Target: DUF3013 family protein from Agrilactobacillus (possibly one domain of it). Sequence: MKAQTFDDYLFQGIQKLDFDGNIELNWDKEAHVFELNFTIQVENAQHTALEWETDGTTEPLKDTDVVNYDDGVLFYDQTRINGQDYADDYLTILPFDGKKGISKAILNAFLANLQDVLNDGESDLMDFLDKDNTEEIFVLKWNQPRFERYLAAQPEANNSLLPYPKY

Starting binder, a minibinder of 89 residues: MSKLVGVFEYSGPDGYLYIEARREGDEILVHVILETSSGSIELSAKVKSNKEKRSVLFKVLDEAKKLKDLTSKERRILKRELKDILFSE

Here is the predicted structure of the unmutated complex.
């Protein structure tokens, strides 16, 4: 009987998230990484009377009915690369060991925190698009202390490791 | 008279990205070119407020999704560099 790999476990957990947007889990086998990419989509409560110029013609920028915010999570093999070199490009980064894998506890805590990040992110993005928001840009936040609390709450049975998949 | 705020050019494996912004009085004129083998986008906008800058950022990123040949890396580069140019001080 083939053991469950951590990407299979993670994929199943992603399917259980209460989230209407797109989430994809992609494996870069050569780099020994997985990228979890997602899109937060909210209704565009504000419309700017903005115009584009194309081919010498000025036309209204068609305000979209929705705003899409893309972000991602990098799962990396800590025995091969230093994930910190890429940290600024992702919501968060998570190390695994290419030979030993990663614990169910870490994946469970990740999924629990991601659910909160997605819920908070949708609300925060909607608030950001409000006219009263003075911030220049929206940046999704991971909330590392909350992740750590979720991890600490995991039962010891979940310290078992799920392996990195074989190709 | 316009003043160059920033410029960025990138030739990736699947796409070409060009961003230029110039200040014209109290406005910033931003020009974006995205080119792939399957399509291209070229646009300009004049923006004053942070809300308008955000609208351009979101719209460009949304239009970039139509260029299916762009890689995730190229999309992250576009997001980072356009943000930096639009909101540079």
């Amino acid at each position: 009987m083939k053991a469950q790999t951590f990407d299979d476990y993670l994929f199943q957990g992603i399917q259980k998230l209460d989230f209407d947007g797109n989430i994809e889990l992609n494996w870069d086998k050569e780099a020994h990484v997985f990228e979890l990419n997602f899109t937060i989509q909210v209704e565009n409560a504000q419309h700017t009377a903005l115009e584009w110029e194309t081919d010498g013609t000025t036309e209204p920028l068609k305000d979209t009915d929705v705003v899409n915010y893309d972000d991602g999570v990098l799962f990396y093999d800590q025995t091969r690369i230093n994930g910190q070199d890429y940290a600024d490009d992702y919501l968060t980064i998570l190390p695994f060991d290419g030979k030993k894998g990663i614990s169910k506890a870490i994946l469970n805590a990740f999924l629990a925190n991601l659910q909160d990040v997605l819920n908070d992110g949708e609300s925060d993005l909607m608030d950001f698009l409000d006219k009263d928001n003075t911030e220049e840009i929206f940046v999704l936040k991971w909330n590392q202390p909350r992740f750590e609390r979720y991890l600490a709450a995991q039962p010891e049975a979940n310290n078992s490791l799920l392996p990195y998949p074989k190709y | 008279m316009s003043k160059l705020v920033g410029v960025f050019e990138y030739s990736g494996p699947d796409g070409y990205l060009y961003i230029e912004a110039r200040r014209e009085g109290d406005e910033i004129l931003v020009h974006v070119i995205l080119e792939t083998s399957s399509g291209s986008i070229e646009l300009s906008a004049k923006v004053k407020s942070n809300k308008e800058k955000r609208s351009v950022l979101f719209k460009v990123l949304d239009e970039a999704k139509k260029l299916k040949d762009l890689t995730s890396k190229e999309r992250r580069i576009l997001k980072r560099e356009l943000k930096d140019i639009l909101f540079s001080e």

Every structure and every effect described here is a computer model's prediction, and no experiment has yet checked any of them.

## Mutant 1: positions 51, 54 and 83

Problem: The first mutant carries p.Lys51Leu/p.Arg54Lys/p.Lys83Glu. Positions 51 and 54 lie on the binder's first helix, and 83 lies on its second. One mutation replaces a charge with a nonpolar side chain, one keeps a positive charge, and one reverses the charge. How does the mutant compare with the starting design?

Solution: The triple mutant ranks far better and becomes the current lead. The starting design has no settled position on the target in the model, so there are no old contacts to compare. In the mutant, binder Leu51 rests against target Thr48. Lys54 lies against target Phe128, and its side chain hydrogen-bonds to the backbone of Phe128 and Glu135. Glu83 sits against target Ile137. The gain probably reflects having a defined interface at all. The three mutations arrive together, so none can be singled out.

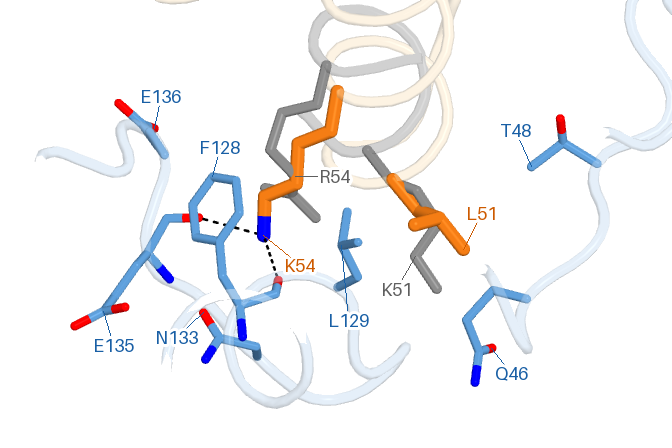
Close-up of p.Arg54Lys and p.Lys51Leu, with old side chains gray, new ones orange and target residues, including Thr48, Phe128 and Glu135, blue. Here and below, any dashes link polar atoms that lie close in one sampled model; the text goes by what most predictions agree on, which may be fewer bonds.

## Mutant 2: positions 76 and 87

Problem: The next mutant adds p.Arg76Met/p.Phe87Asn to the current lead. Both positions are on the second helix. Methionine removes a positive charge, and asparagine replaces an aromatic ring with a small polar group. What happens to the ranking?

Solution: This mutant ranks far worse, so the current lead stays. In the lead, binder Arg76 forms a salt bridge with target Asp89, lies against it, and hydrogen-bonds to its backbone through the side chain. Phe87 rests on target Glu136. With both mutations, the model no longer finds a reliable placement for the binder. Uncharged methionine cannot pair with Asp89, which may be part of the reason, but the loss of Phe87 happens at the same time.

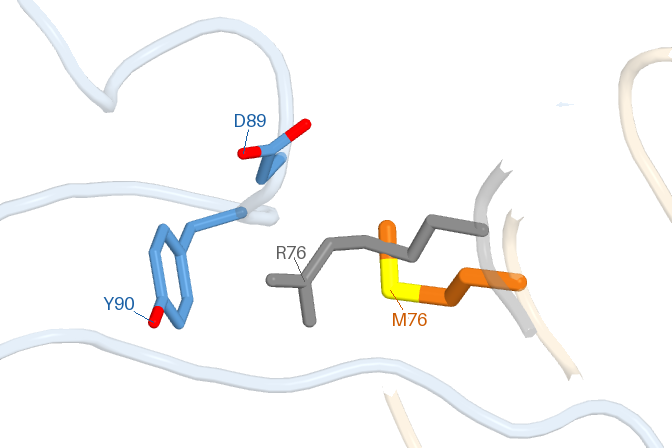
Close-up of p.Arg76Met beside target residues Asp89 and Tyr90.

## Mutant 3: positions 52 and 59

Problem: Now p.Glu52Leu/p.Lys59Arg is tried on the first helix. The first mutation trades a negative charge for a nonpolar side chain, and the second keeps a positive one. Does the pair help?

Solution: It is predicted to weaken binding, and the current lead is kept. Leu52 touches the same target residues as Glu52 did, Thr48 and Leu50. Arg59 still meets target Leu61 but gives up the contact Lys59 had with target Trp52, while its side chain gains a hydrogen bond to the backbone of target Lys62. Elsewhere, binder Leu51 loses Thr48. With gains and losses mixed, the contacts do not show clearly why the mutant drops.

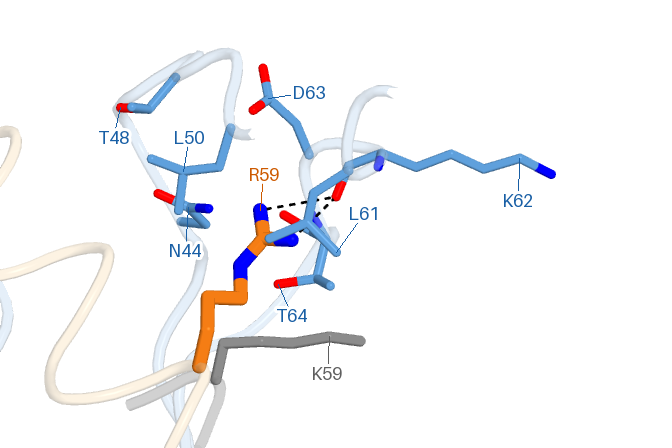
Close-up of p.Lys59Arg beside target residues including Leu61 and Lys62.

## Mutant 4: positions 44 and 52

Problem: The mutant p.Ser44Asn/p.Glu52Tyr changes the binder's fourth strand at position 44 and its first helix at position 52. Asparagine is a larger polar residue than serine, and tyrosine brings a ring in place of a charge. Is this an improvement?

Solution: No, the mutant ranks worse and is not carried forward. In the current lead, the backbone of binder Ser44 hydrogen-bonds with the backbone of target Glu53. Asn44 loses that bond and only grazes target Glu51. Tyr52 keeps the neighbours Thr48 and Leu50, and its side chain adds a hydrogen bond to the backbone of target Ala49. Binder Lys73 gains contact with Asp89, while Leu51 loses Thr48. An added hydrogen bond does not guarantee a better prediction, and the contacts leave the cause open.

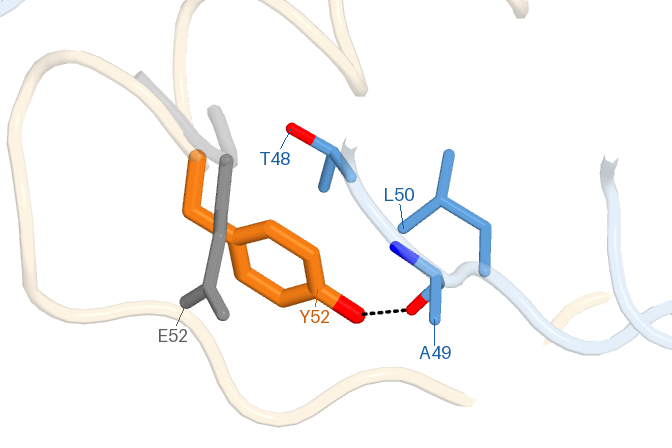
Close-up of p.Glu52Tyr beside target residues Thr48, Ala49 and Leu50.

## Mutant 5: positions 59 and 72

Problem: Next comes p.Lys59Tyr/p.Ser72Leu, with position 59 on the first helix and 72 on the second. A charge gives way to an aromatic ring, and a small polar residue to a larger nonpolar one. Where does the mutant land?

Solution: It is predicted to bind far better and becomes the current lead. Tyr59 touches target Trp52 and Leu61, just as Lys59 did, and its aromatic ring may suit these nonpolar neighbours better than a charge. Ser72 made only slight contact with target Glu35 and Asn37, whereas Leu72 lies against Asp70 and Asp71. Nearby, binder Lys73 now contacts Asp89 and forms a salt bridge with it, and Arg75 forms one with Asp70, while Arg80 loses its own with Asp89. The two mutations' shares cannot be separated.

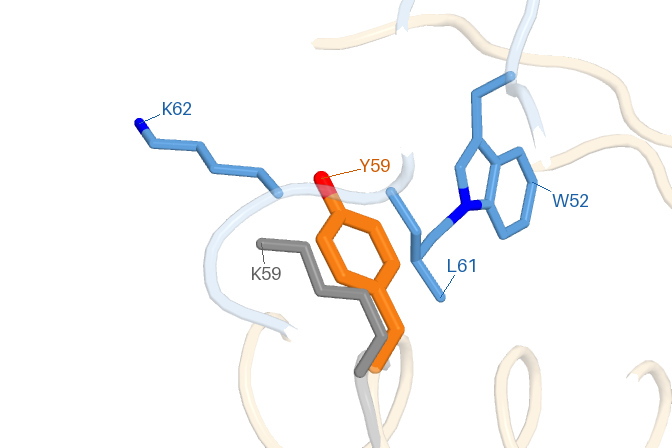
Close-up of p.Lys59Tyr beside target residues Trp52, Leu61 and Lys62.

## Mutant 6: positions 72 and 83

Problem: The mutant p.Leu72Ser/p.Glu83Lys returns two second-helix positions to the residues of the starting design. Can the current lead absorb this?

Solution: It cannot, according to the model: the mutant ranks far worse and the lead stands. Leu72 had rested on target Asp70 and Asp71, and Glu83 on target Ile137. With both replaced, the binder has no dependable position on the target. Serine is smaller and offers less surface for contact, which may contribute. Still, an earlier lead carried Ser72 and kept a defined interface, so the pair, not either mutation alone, is what fails here.

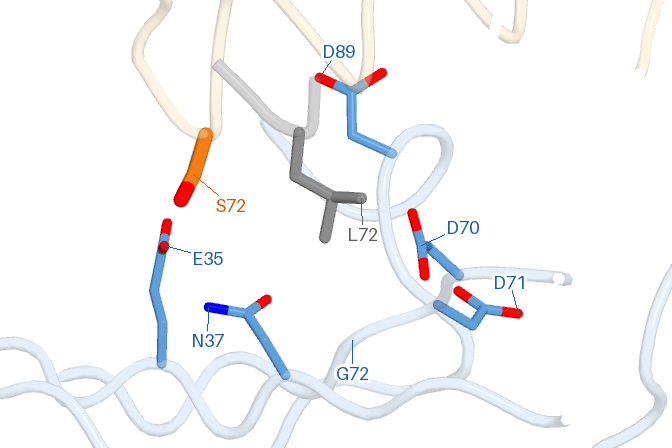
Close-up of p.Leu72Ser beside target residues including Asp70 and Asp71.

## Mutant 7: position 76

Problem: A single mutation, p.Arg76Lys, exchanges one positively charged residue for another on the second helix. Does such a conservative change matter?

Solution: The mutant ranks better and is the new current lead. Arg76 formed a salt bridge with target Asp71, lay against Asp89, and hydrogen-bonded to the backbone of Asp89 through its side chain. Lys76 keeps the salt bridge and the hydrogen bond but touches Asp89 less. Retaining the positive charge opposite Asp71 fits the chemistry, though the contacts do not explain why lysine outdoes arginine.

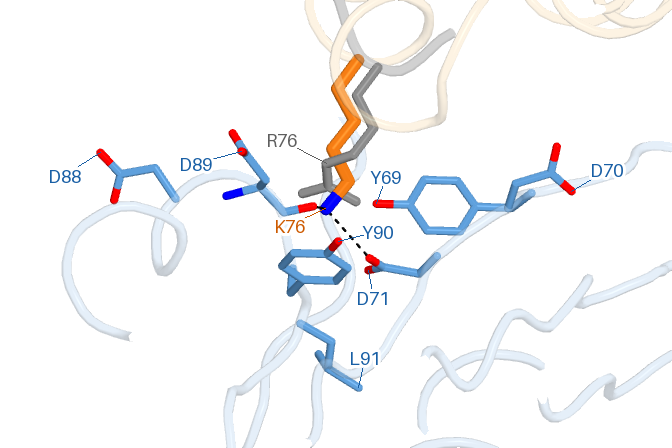
Close-up of p.Arg76Lys beside target residues including Asp71 and Asp89.

## Mutant 8: position 55

Problem: On the first helix, p.Ser55Asp replaces a small polar side chain with a negatively charged one. Is the extra polarity useful?

Solution: The mutant ranks about the same, so the current lead remains. Ser55 hydrogen-bonds to target Thr48. Asp55 does more on paper: it hydrogen-bonds to target Asn44 and Thr48, also reaches the backbone of Thr48, and lies against His47. One possible reading is that the new bonds are offset by the cost of stripping water from a charged group.

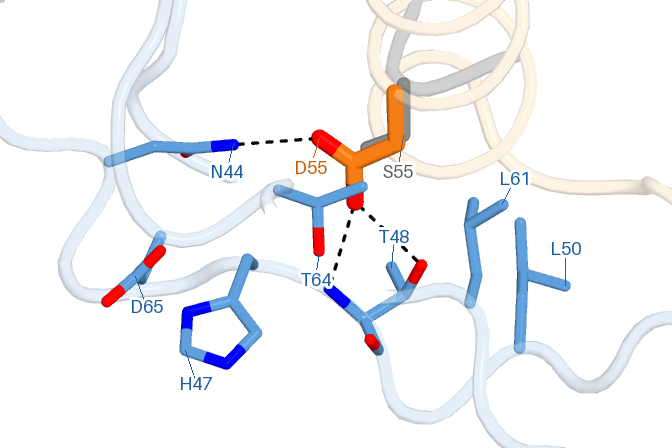
Close-up of p.Ser55Asp beside target residues including Asn44, His47 and Thr48.

## Mutant 9: positions 43, 51 and 59

Problem: Three mutations come together in p.Leu43Met/p.Leu51Ala/p.Tyr59Leu. Position 43 is on the fourth strand, and the other two are on the first helix. All the new residues are nonpolar, but alanine is much smaller than leucine. What is the net effect?

Solution: Predicted binding is essentially unchanged, and the current lead is kept. Met43 holds on to target Trp52, as Leu43 did. Leu51 had covered target Gln46, Leu129 and Lys131, while Ala51 makes only slight contact with Thr48. Leu59 keeps Trp52 but swaps Leu61 for Lys62 and Thr64. Binder Val56 loses Trp52, Leu72 gains Tyr90, and the Lys54 side chain gains a hydrogen bond to the backbone of Asn133. Alanine's smaller size probably costs contact that changes elsewhere offset.

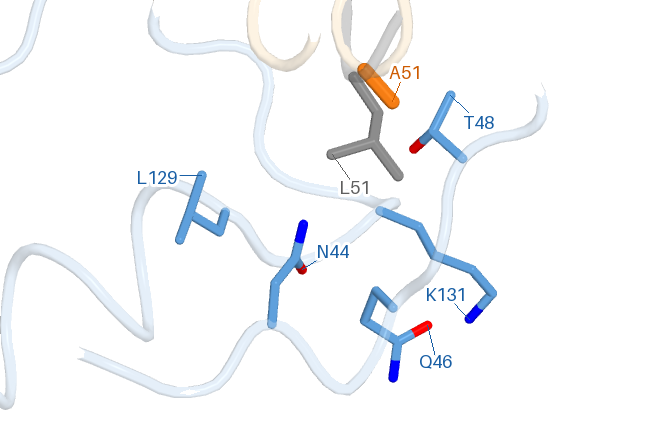
Close-up of p.Leu51Ala beside target residues including Gln46, Leu129 and Lys131.

## Mutant 10: positions 44 and 56

Problem: The mutant p.Ser44Lys/p.Val56Ala puts a positive charge on the fourth strand and trims a nonpolar side chain on the first helix. Which way does the ranking move?

Solution: It hardly moves, and the current lead stays in place. Ser44 pairs backbone to backbone with target Glu53. Lys44 pairs with Trp52 instead, lies against both residues, and forms a salt bridge with Glu53, as opposite charges allow. Val56 had rested on Trp52, but Ala56 only brushes Leu50. Binder Asn50 also loses a side-chain hydrogen bond to the backbone of target Thr134. The gains at 44 may simply balance these losses.

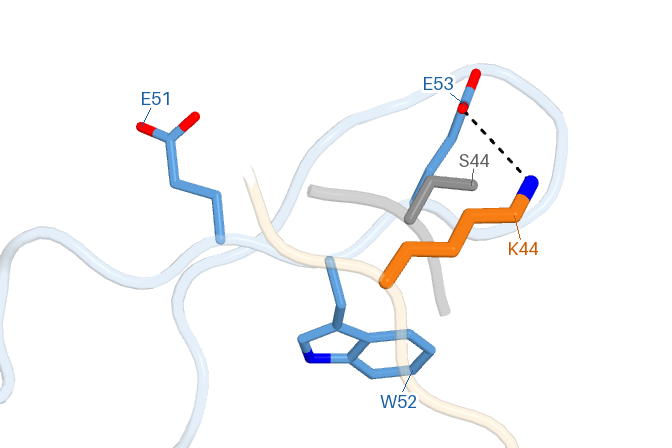
Close-up of p.Ser44Lys beside target residues Glu51, Trp52 and Glu53.

## Mutant 11: position 8

Problem: On the binder's first strand, p.Phe8Tyr adds a hydroxyl group to an aromatic ring. Does it register at the interface?

Solution: The mutant ranks level with the current lead, which is retained. Neither Phe8 nor Tyr8 has a lasting contact with the target, so the new hydroxyl probably has nothing there to act on. Some contacts do disappear elsewhere: binder Ala45 and Val56 lose Trp52, and Asn50 loses its hydrogen bond to the backbone of Thr134. These losses leave the ranking unmoved.

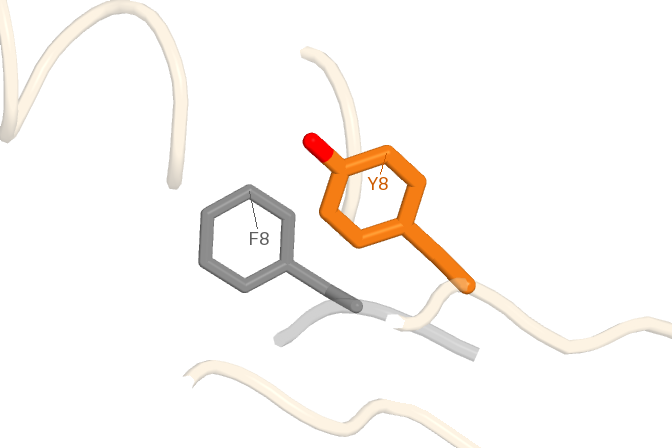
Close-up of p.Phe8Tyr, with no target residue near enough to be drawn.

## Mutant 12: positions 58 and 76

Problem: Here p.Phe58Tyr/p.Lys76Phe adds a hydroxyl to a ring on the first helix and replaces a positive charge with a ring on the second. How well is the pair tolerated?

Solution: Poorly: it is predicted to bind far worse, and the current lead is unchanged. Phe58 sits among target Val67, Leu125, Phe128 and Leu129, whereas Tyr58 meets only Val67 and Tyr69. Lys76 had a salt bridge with Asp71 and a side-chain hydrogen bond to the backbone of Asp89. Phe76 lies against both aspartates but has no charge to pair with them, a likely handicap. Binder Leu72 gains Tyr90 and Val56 loses Trp52. This mutant alone cannot divide the blame.

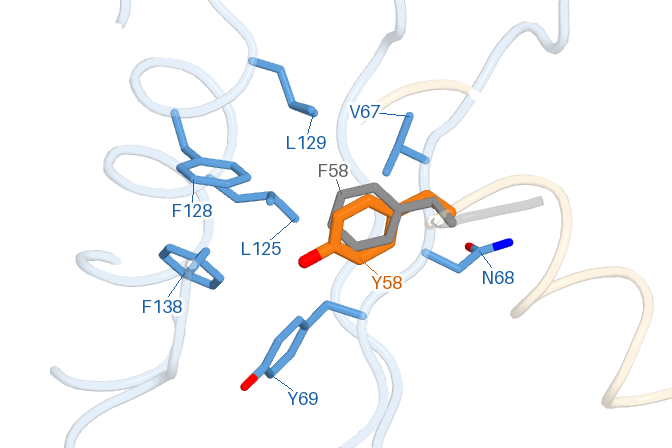
Close-up of p.Phe58Tyr beside target residues including Val67, Tyr69, Leu125 and Phe128.

## Mutant 13: positions 55 and 57

Problem: The mutant p.Ser55Leu/p.Leu57Ile alters the first helix twice, making position 55 nonpolar and reshaping a nonpolar side chain at 57. Is anything gained?

Solution: Yes, the mutant is predicted to strengthen binding and becomes the current lead. Leu55 gives up the hydrogen bond Ser55 made to target Thr48 and lies against Asn44 instead. Position 57 has no lasting target contact before or after. Binder Phe58 gains Tyr69, while Asn50 loses its hydrogen bond to the backbone of Thr134. These modest shifts do not fully account for the gain, and the two mutations are not tested apart.

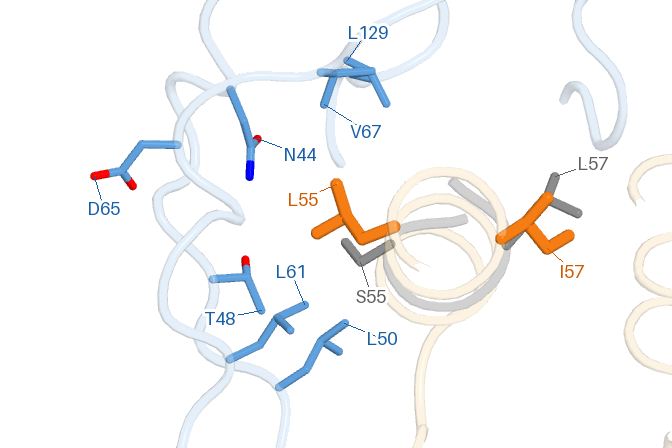
Close-up of p.Ser55Leu and p.Leu57Ile beside target residues including Asn44 and Thr48.

## Mutant 14: positions 72 and 83

Problem: Two aromatic residues enter the second helix in p.Leu72Phe/p.Glu83Tyr. Does more bulk bring tighter predicted binding?

Solution: The mutant ranks far worse, leaving the current lead as it was. Locally little seems lost: Phe72 still lies against target Asp70 and Asp71, and Tyr83 keeps Ile137 and adds Glu136. The damage shows elsewhere. Binder Lys73 loses its salt bridge with Asp89, Arg75 loses its own with Asp70, and Lys65 loses a hydrogen bond to Thr39, although Phe58 gains Asn68. Losing these charge pairs may explain the drop, but which mutation disturbs them is unknown.

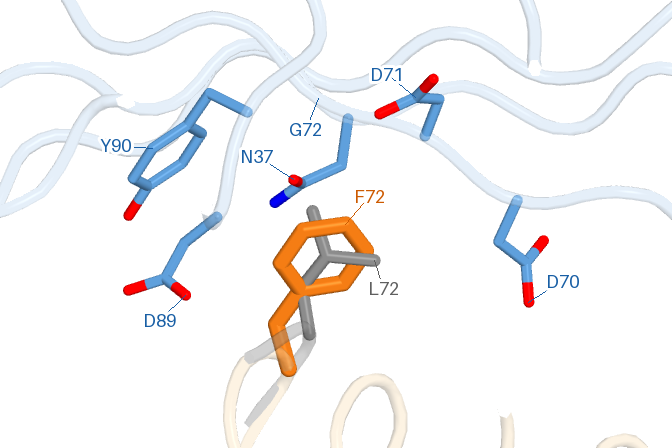
Close-up of p.Leu72Phe beside target residues including Asp70, Asp71 and Asp89.

## Mutant 15: positions 52 and 58

Problem: On the first helix, p.Glu52Gln/p.Phe58Tyr removes a negative charge and adds a hydroxyl to a ring. What does the model make of it?

Solution: It ranks the mutant about equal to the current lead, which stays. Gln52 touches Thr48 and Leu50 exactly as Glu52 did. Tyr58 keeps target Val67 and Tyr69 but loses Leu125, Phe128 and Leu129, while binder Lys54 gains Leu129. Tyrosine is still aromatic, which may be enough here. The same p.Phe58Tyr appeared beside p.Lys76Phe in a much weaker mutant, hinting that losing Lys76 mattered more there, although the lead has changed since.

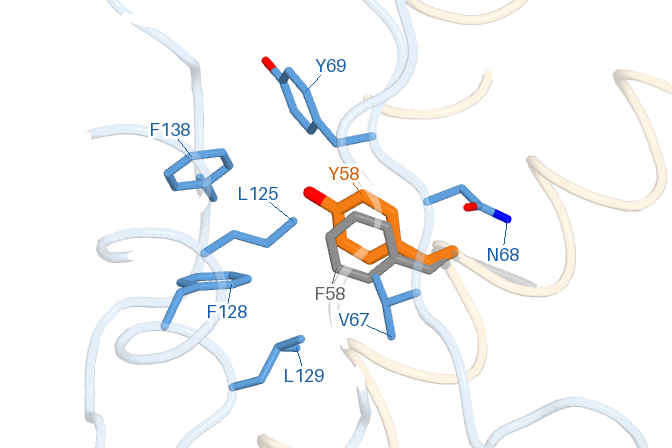
Close-up of p.Phe58Tyr beside target residues including Val67, Tyr69, Phe128 and Leu129.

## Mutant 16: position 44

Problem: This time p.Ser44Lys is made alone, on the fourth strand. Does lysine earn its place without a partner?

Solution: The ranking is practically unchanged, so the current lead holds. Lys44 keeps the backbone-to-backbone hydrogen bond with target Glu53 that Ser44 makes, and this time no salt bridge appears. That shared bond involves no side chain, which may be why the swap has so little effect.

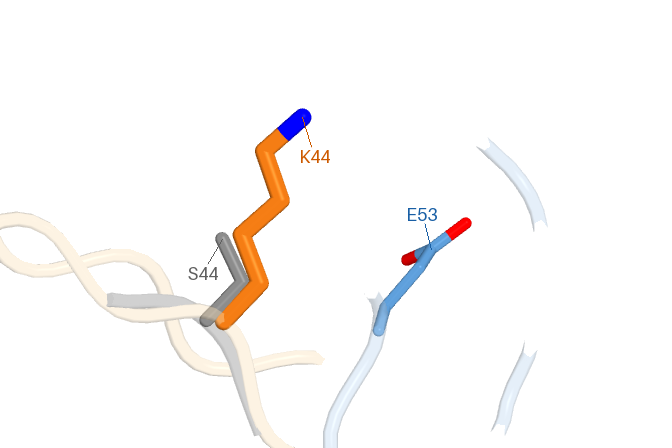
Close-up of p.Ser44Lys beside target residue Glu53.

## Mutant 17: positions 44 and 45

Problem: Neighbouring residues on the fourth strand change in p.Ser44Val/p.Ala45Glu, one becoming nonpolar and the other negatively charged. Do they shift the prediction?

Solution: There is no real difference in rank, and the current lead remains. Val44 loses the backbone pairing with target Glu53 and only skims Trp52 and Glu53. Glu45 makes the same slight contact with Glu51 and Trp52 as Ala45. The Lys54 side chain gains a hydrogen bond to the backbone of target Asn133, which may offset the lost pairing.

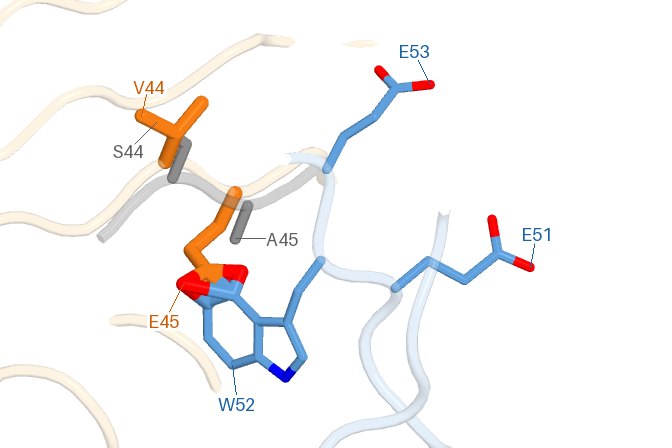
Close-up of p.Ala45Glu and p.Ser44Val beside target residues Glu51, Trp52 and Glu53.

## The final design

The overall best is the lead set by p.Ser55Leu/p.Leu57Ile, built on the earlier gains. It ranks far better than the starting design, and its modelled interface is confident, though whether it binds in reality is unknown.

Final binder: MSKLVGVFEYSGPDGYLYIEARREGDEILVHVILETSSGSIELSAKVKSNLEKKLVIFYVLDEAKKLKDLTLKERKILKRELEDILFSE

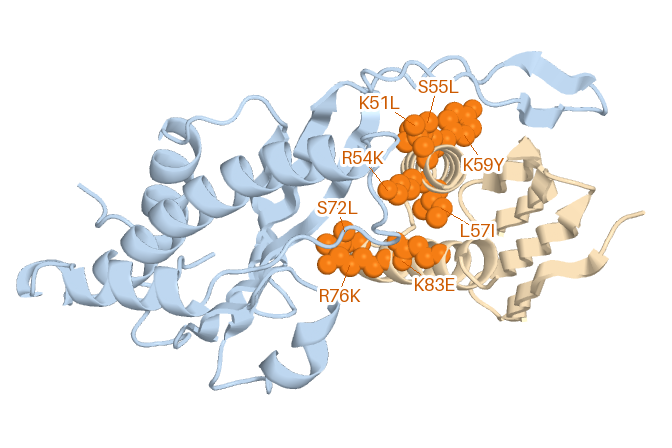
The whole final complex, with the target pale blue, the binder pale orange and side chains that differ from the start shown as orange spheres.

## What this target wants from a binder

The predictions favor a positively charged second helix facing the target's aspartates. Lysine at 76 is the clearest case: it ranks above arginine in a single swap, and both mutants that put an uncharged residue there fall sharply, though each carried a second mutation. Lys73 and Arg75 add salt bridges with Asp89 and Asp70, and Lys65 on the first helix also pairs with Asp70.

Position 72 appears to want a medium-sized nonpolar residue, and leucine is the best seen. At 83, glutamate is favored over lysine or tyrosine. Every test of these two positions came with other mutations, so both lessons are provisional.

On the first helix, an aromatic residue at 58 meets the nonpolar patch around Val67 and Leu129, with phenylalanine and tyrosine ranking alike in the final background. Tyrosine suits 59 near Trp52 and Leu61, though leucine was tolerated in a combination. Leucine at 55 belongs to the best design, while aspartate there gains nothing over serine. Lysine at 54 reaches the backbone of Phe128 and Glu135, but was never tested alone.

Position 44 accepts lysine with little effect, and position 8 lies away from the interface. What the predictions advise against is removing the charge at 76, disturbing the salt bridges around Asp70 and Asp89, and assuming that additional contacts or hydrogen bonds will by themselves improve a design.